# Fitting a nanobody to a Streptomyces DUF7848 protein

A tryptophan sits on a helix of the target, a DUF7848 domain-containing protein from Streptomyces, with arginines and a histidine in the following turns and a loop nearby. Its broad ring offers a binder both a packing surface and a hydrogen bond donor.

The target sequence is: MAHTIRHAPEGGITYEVICAAYRCGAESGPQDEQEAAQDWALRHTGRTGHDLFRRVFTDHARVTRTAEPSHDPNPVGRDGGGG

The starting nanobody (VHH) is: QVQLVESGGGLVQAGGSLRLSCAASGNIRRINDAGWYRQTPGSQRELVATIFLGSRYGAGNTNYVDSVKGRFTISGDNAKNTVYLQMSSLKPEDTAVYYCNLEILLASKNRLYDYWGQGTQVTVSS

The two are predicted to dock like this:
């Protein structure tokens, strides 16, 4: 019994940054656009001089149970062309 | 729709105190960052104080321009969606228009937006 796992793009992606400077802990919170999280970090650096951030992204995955590898269902009297 | 209401400015004698308030209303998840800025005619807007309210690890850090350290205190209250600037020992050089800037995480989007108050005049007479 086989399973596959794939990125599930319908769930979207969120992006966060958290300042890693000692005792700062300031964070952007969840952003739907990576540039928004990055822009927040750049502004934070401009205001504080803090320059290290933990980046967090969250996406979704879908697991599906694949059918057993199928035998070729050969329709009677039909030889499909290549391709 | 986020609306900012600034209050607390006005005329005060040197040595006096004022408390500025900047309250946000609307569909807000939180105020993430905030600051107070001031501007005099012919000058660039100057940062006065900032506070990080969206800190994962505790109370927000504050920063002040040197000229107001020990006299001004910025604070914020996400339960009330409000940021304050307590100004004490006011000097004539503190005369300016003061603007709040709120970086707000909306309830309806995973997005930060910057909002500016309209400005409130603080005038310190000698």
């Amino acid at each position: 019994m086989a399973h596959t796992i794939r990125h599930a793009p319908e769930g979207g992606i969120t992006y966060e940054v958290i300042c890693a400077a000692y005792r700062c802990g300031a964070e952007s919170g969840p952003q739907d656009e990576q540039e928004a999280a990055q822009d927040w970090a750049l502004r934070h650096t401009g205001r504080t001089g803090h320059d290290l951030f933990r980046r967090v992204f969250t996406d979704h995955a879908r697991v599906t149970r694949t059918a057993e590898p199928s035998h070729d269902p050969n329709p009677v009297g039909r030889d499909g062309g290549g391709g | 729709q986020v609306q900012l209401v600034e209050s607390g400015g006005g005329l005060v004698q040197a040595g006096g105190s004022l408390r500025l308030s900047c309250a946000a209303s609307g569909n807000i998840r939180r105020i993430n960052d905030a600051g107070w800025y001031r501007q005099t005619p012919g000058s660039q807007r100057e940062l006065v104080a900032t506070i990080f309210l969206g800190s994962r690890y505790g109370a927000g850090n504050t920063n002040y321009v040197d000229s107001v350290k020990g006299r001004f205190t910025i604070s914020g209250d996400n339960a009330k969606n409000t940021v304050y600037l307590q100004m004490s020992s006011l000097k004539p050089e503190d005369t300016a228009v003061y603007y709040c800037n709120l970086e707000i995480l909306l309830a309806s989007k995973n997005r930060l937006y910057d909002y500016w108050g309209q400005g409130t005049q603080v005038t310190v007479s000698s």

All structures and outcomes described here are computed predictions, untested by experiment. Residues are numbered sequentially along each chain, without an antibody scheme. Each variant is made from, and compared with, the parent, meaning the best binder design so far.

## The binder's CDR loops

The first variant combines E103->Q, R111->K and L112->Y in CDR3. The starting design cannot be placed reliably on the target, so its contacts are unknown. The variant is predicted to behave as a compromised binder and is dropped. Its placement is also uncertain, and the lost charge at position 103 cannot be separated from the other changes.

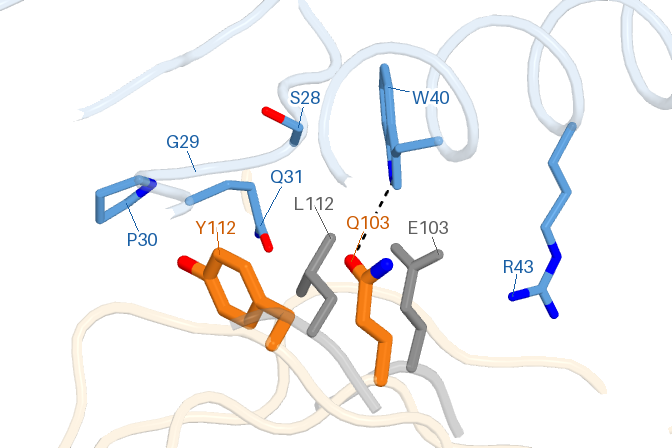
Mutations L112->Y and E103->Q are shown near target S28, Q31, W40 and R43, with old side chains gray, new ones orange and target residues blue. In every panel, a dashed line is a polar contact in that particular model; a bond that most other predictions lack is treated as absent in the text.

The next variant joins R56->F in CDR2 with L105->V and D114->N in CDR3. We'd expect binding on par with that of the parent, which stays. No dependable pose emerges to show whether the mutations are individually neutral or cancel out.

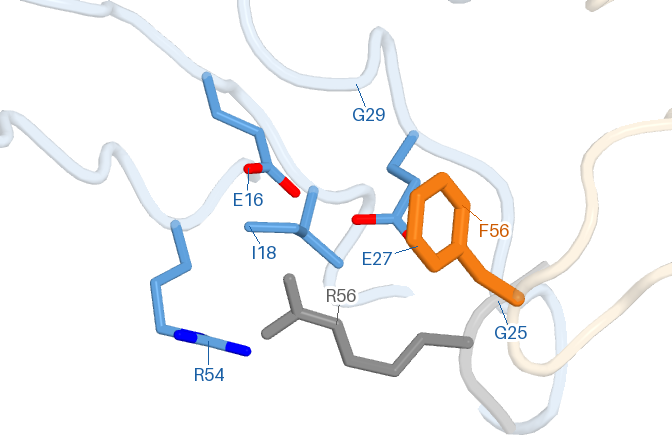
Mutation R56->F is shown with target I18, G25, E27 and R54.

Carrying R30->E in CDR1, Y57->W in CDR2 and R111->E in CDR3, the binder is predicted to be weaker than the parent. Reversing two positive charges may be unfavorable, but without a settled pose the larger ring is just as plausible a cause.

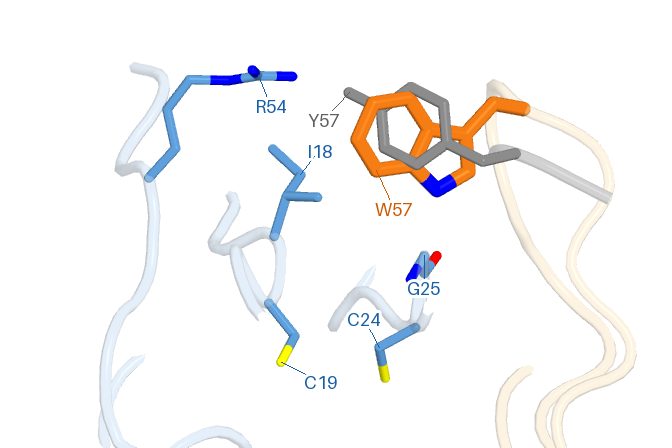
Mutation Y57->W is shown with target I18, C24, G25 and R54.

Variant R30->L replaces the same CDR1 arginine with a hydrophobic side chain, and is modelled as a poorer binder. Its contacts are unresolved, though this single change suggests that the arginine contributes something leucine cannot.

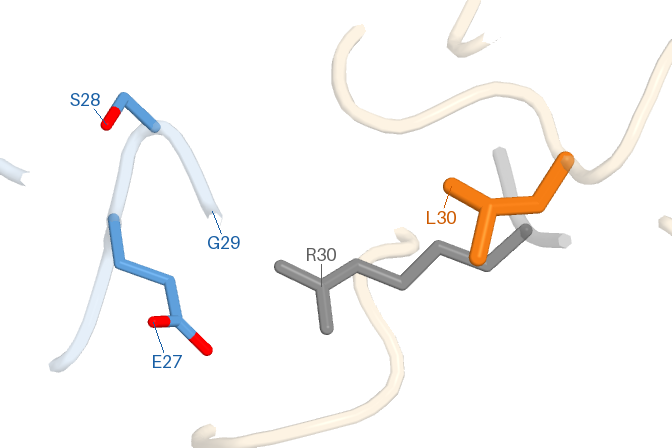
Mutation R30->L is shown with target E27, S28 and G29.

For the variant with D33->E in CDR1, S55->T in CDR2 and N110->W in CDR3, we'd expect binding similar to the parent's. This variant does have a well-defined pose. Binder E33 forms a salt bridge with target R47, and binder T55 rests against target G25. Binder W110 lies against target T14, P30, Q31 and D32, with a main-chain hydrogen bond to the last. A clearer pose need not mean stronger predicted binding, and the mutations are not kept.

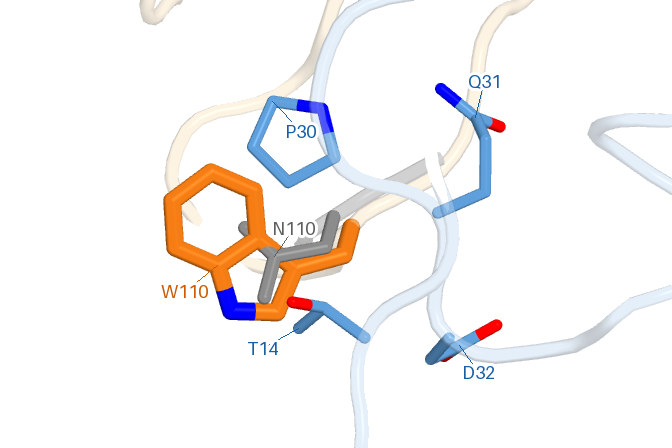
Mutation N110->W is shown with target T14, P30, Q31 and D32.

With N32->L in CDR1, the binder is expected to be weaker than the parent. Leucine is close to asparagine in size, so the loss of a hydrogen-bonding amide may matter, although no trustworthy pose supports this.

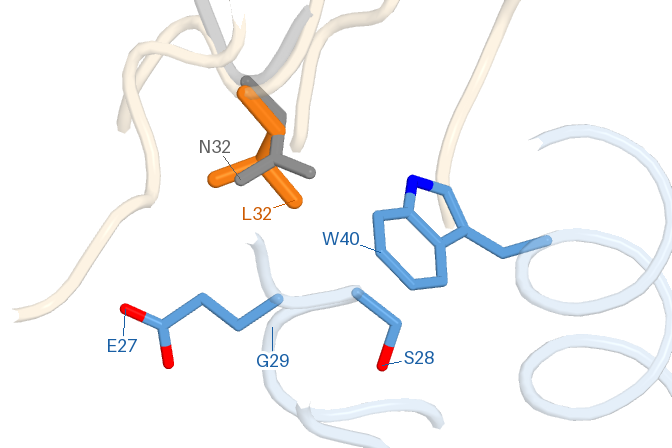
Mutation N32->L is shown with target E27, S28, G29 and W40.

Variant N110->Q keeps a CDR3 amide but extends it by one methylene. It behaves in the prediction as an impaired binder, with a placement too uncertain to explain why.

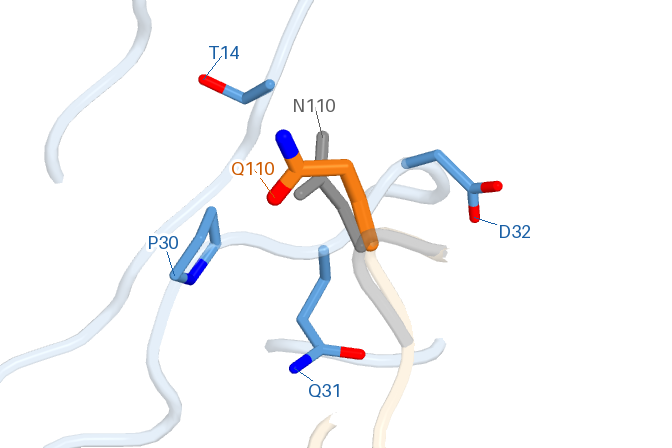
Mutation N110->Q is shown with target T14, P30, Q31 and D32.

For S55->G, which removes a small polar side chain from CDR2, we'd expect binding to match the parent's. The pose remains undefined, and serine stays.

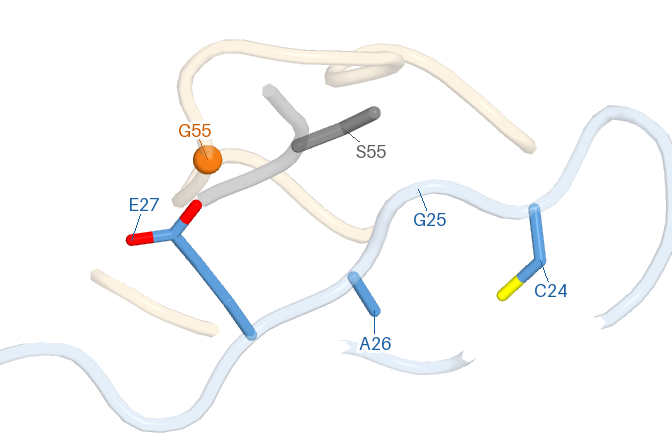
Mutation S55->G is shown with target C24, G25, A26 and E27.

Carrying Y57->F in CDR2, the binder is predicted to be much like the parent. The hydroxyl appears to matter little in this poorly placed complex, and the starting design remains the parent.

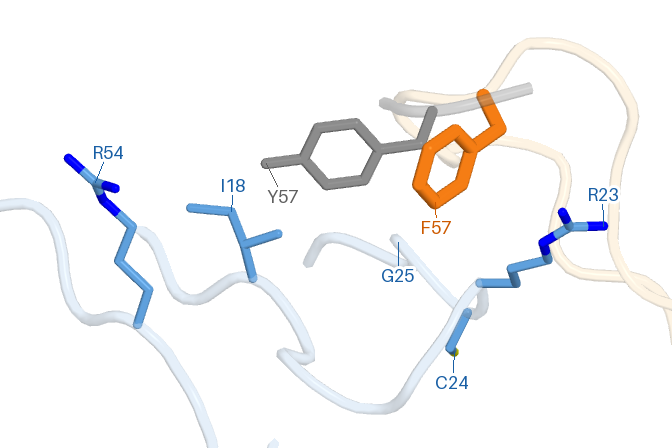
Mutation Y57->F is shown with target I18, R23, C24 and G25.

## The target loop around E27

Variant G54->K adds a long, positive side chain to CDR2 in place of a glycine whose contacts are unknown. It is predicted to behave as an improved binder and becomes the parent. The complex is now well defined: binder K54 packs against target E27 and G29, and joins E27 through both a salt bridge and a backbone-to-backbone hydrogen bond. Charge pairing is one possible reason. Another is that replacing a flexible glycine steadies CDR2 in a shape that can pair with the target's backbone.

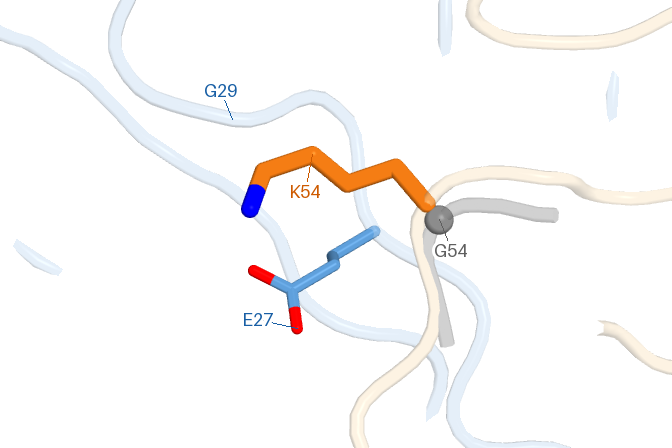
Mutation G54->K is shown with target E27 and G29.

## The target's helical face around W40

Mutation L112->W enlarges a CDR3 leucine that nestles against target S28, Q31 and W40 and hydrogen bonds through its backbone to Q31. We'd expect binding to be far weaker than the parent's. The binder no longer has a reliable placement, possibly because an indole is too bulky for the space beside target W40. Leucine stays.

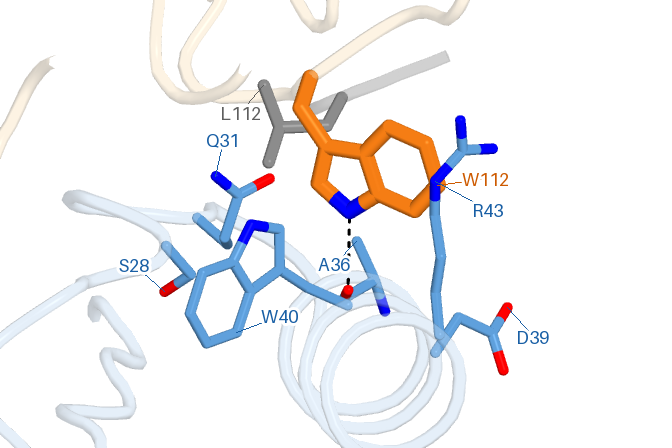
Mutation L112->W is shown with target S28, Q31, A36, W40 and R43.

Mutation F52->L removes a CDR2 ring that touches target A26, H44, R47 and T48. Carrying it, the binder is predicted to be much weaker than the parent, and again the pose dissolves. The ring spans the target's loop and helix, a gap that the smaller leucine probably fills poorly.

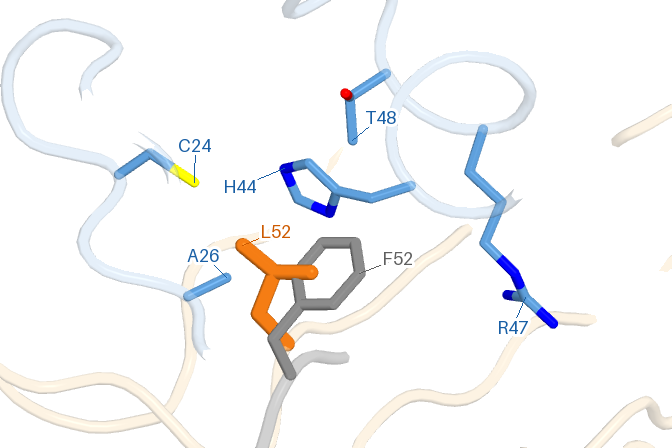
Mutation F52->L is shown with target A26, H44, R47 and T48.

The next variant combines E103->D, K109->R and R111->Y in CDR3. In the parent, E103 forms a salt bridge with target R47, and K109 has no persistent partner. Binder R111 lies against target E33 and A36, pairing with the charge of E33. The variant is modelled as a better binder, and all three mutations pass into the new parent.

Binder D103 now bridges to both R43 and R47 of the target, packing against R43 as well. Binder R109 takes over the salt bridge to target E33, while Y111 preserves the packing against target E33 and A36. Nearby, binder N110 gives up side-chain hydrogen bonds to target P30 and D32 and bonds to D32 through its backbone. Better charge pairing plausibly explains the gain, but no single mutation can be credited.

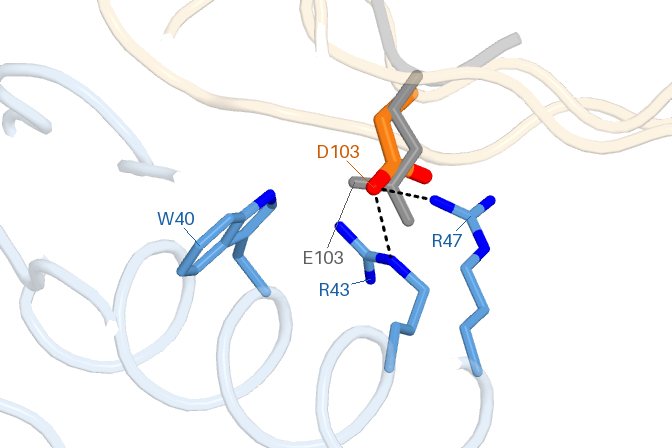
Mutation E103->D is shown with target W40, R43 and R47.

Mutation Y111->F removes the hydroxyl from the ring lying against target E33 and A36. We'd expect binding on par with the parent's. Phenylalanine touches the same residues, suggesting that the hydroxyl adds little. The parent keeps tyrosine.

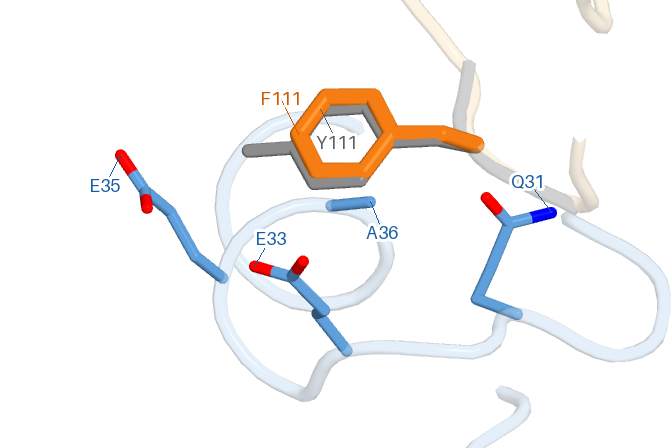
Mutation Y111->F is shown with target Q31, E33, E35 and A36.

Mutation D103->T neutralizes the acid paired with target R43 and R47. With it, the binder is predicted to be weaker than the parent. Threonine only grazes target W40, R43 and R47, while binder R56 trades its packing against target G25 for a salt bridge to target E27. The likely cost is the missing carboxylate beside the target's arginines, and aspartate stays.

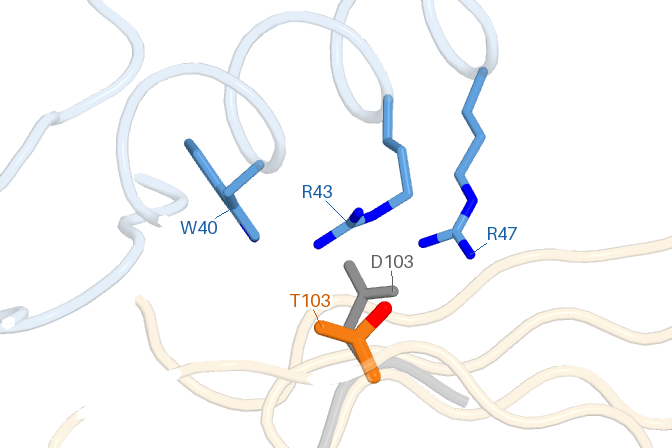
Mutation D103->T is shown with target W40, R43 and R47.

Variant F52->Y adds a hydroxyl to the CDR2 ring, which in this parent contacts target A26, H44 and T48. It is predicted to behave as a stronger binder and becomes the parent. Tyrosine packs against target A26, W40 and H44 and hydrogen bonds to H44 and R47. Elsewhere, the backbone of binder R56 gains a hydrogen bond to target E27, and binder D33 stops packing against target W40. Taken with the leucine variant, this suggests that the site favors an aromatic ring, especially one whose tip can engage polar neighbors.

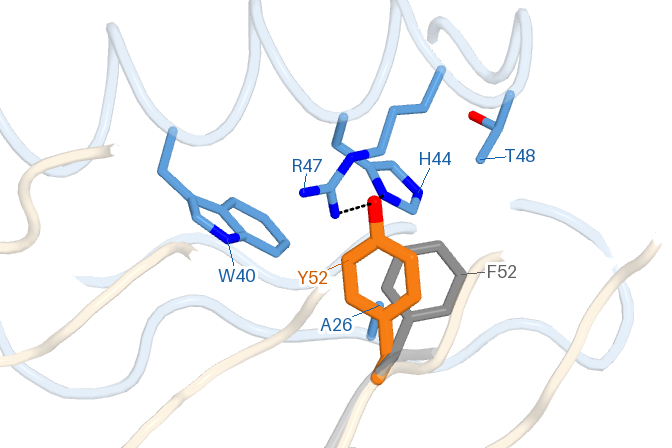
Mutation F52->Y is shown with target A26, W40, H44, R47 and T48.

## CDR2 along the target's backbone

Mutation K54->N replaces a lysine that, in this parent, touches target E27 and G29 and shares a main-chain hydrogen bond with E27, without the earlier salt bridge. We'd expect binding comparable to the parent's. Asparagine keeps the main-chain bond and the packing against target E27, and adds a side-chain bond to that residue's backbone, while binder R56 loses its bond to E27. Positive charge thus seems dispensable here, and the earlier gain may owe more to replacing glycine. Lysine is retained.

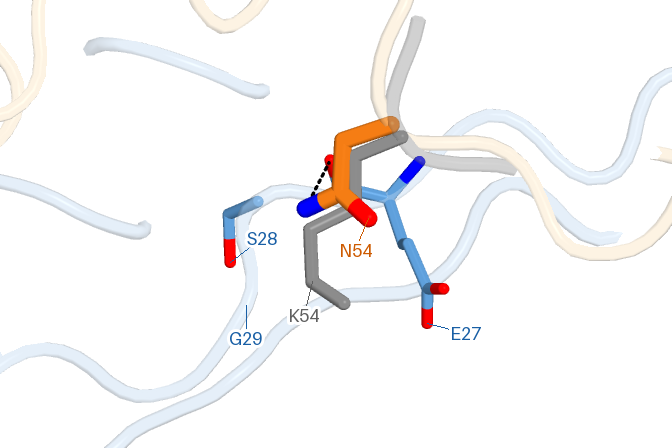
Mutation K54->N is shown with target E27, S28 and G29.

Mutation S55->T adds a methyl group to a serine that hydrogen bonds to the backbone of target C24 and G25. Carrying it, the binder is predicted to be about as strong as the parent, which stays. Threonine instead packs against target G25 and A26. Binder K54 regains its salt bridge to target E27, and binder R56 loses its backbone bond to that residue. These exchanges appear to balance.

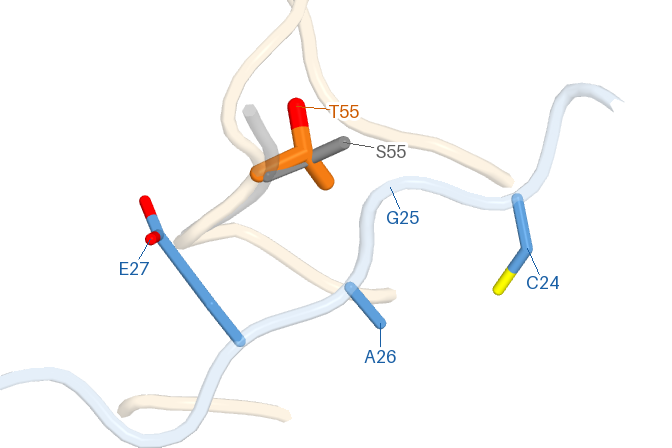
Mutation S55->T is shown with target C24, G25, A26 and E27.

## The interface as a whole

The best design carries F52->Y, G54->K, E103->D, K109->R and R111->Y. It has a confidently modelled interface and is predicted to bind far better than the starting design.

Its sequence is: QVQLVESGGGLVQAGGSLRLSCAASGNIRRINDAGWYRQTPGSQRELVATIYLKSRYGAGNTNYVDSVKGRFTISGDNAKNTVYLQMSSLKPEDTAVYYCNLDILLASRNYLYDYWGQGTQVTVSS

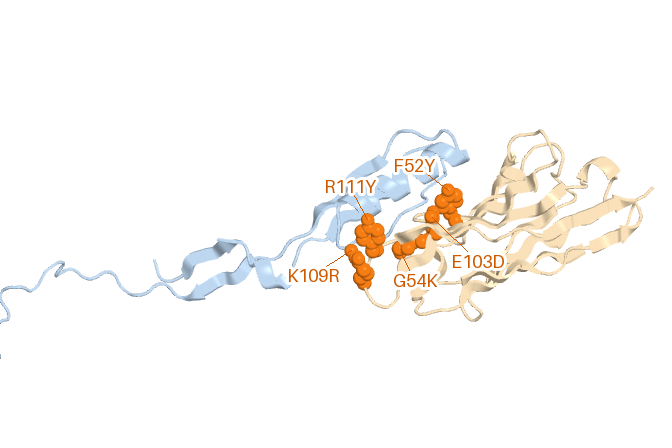
The whole complex is shown with the target pale blue, the binder pale orange and the side chains that differ from the start as orange spheres.

Against the target's helix, the predictions favor an aromatic residue at binder position 52, preferably tyrosine, and leucine at 112, both packed against target W40. They also favor acids facing the arginines: in the best design, binder D103 and D114 pair with target R43, and binder D33 with target R47. Binder R109 complements target E33, while tyrosine or phenylalanine serves at binder position 111.

Along the target's loop, the modelled interface relies largely on hydrogen bonds involving backbone atoms, made by binder R30, N32, residues 54 to 56 and N110. Lysine or asparagine suits position 54, and serine or threonine suits 55.

The predictions argue against glycine at binder position 54, leucine at 30 or 32, glutamine at 110 and loss of the acid at 103. Above all, they disfavor replacing the ring at 52 with leucine or enlarging L112 to tryptophan.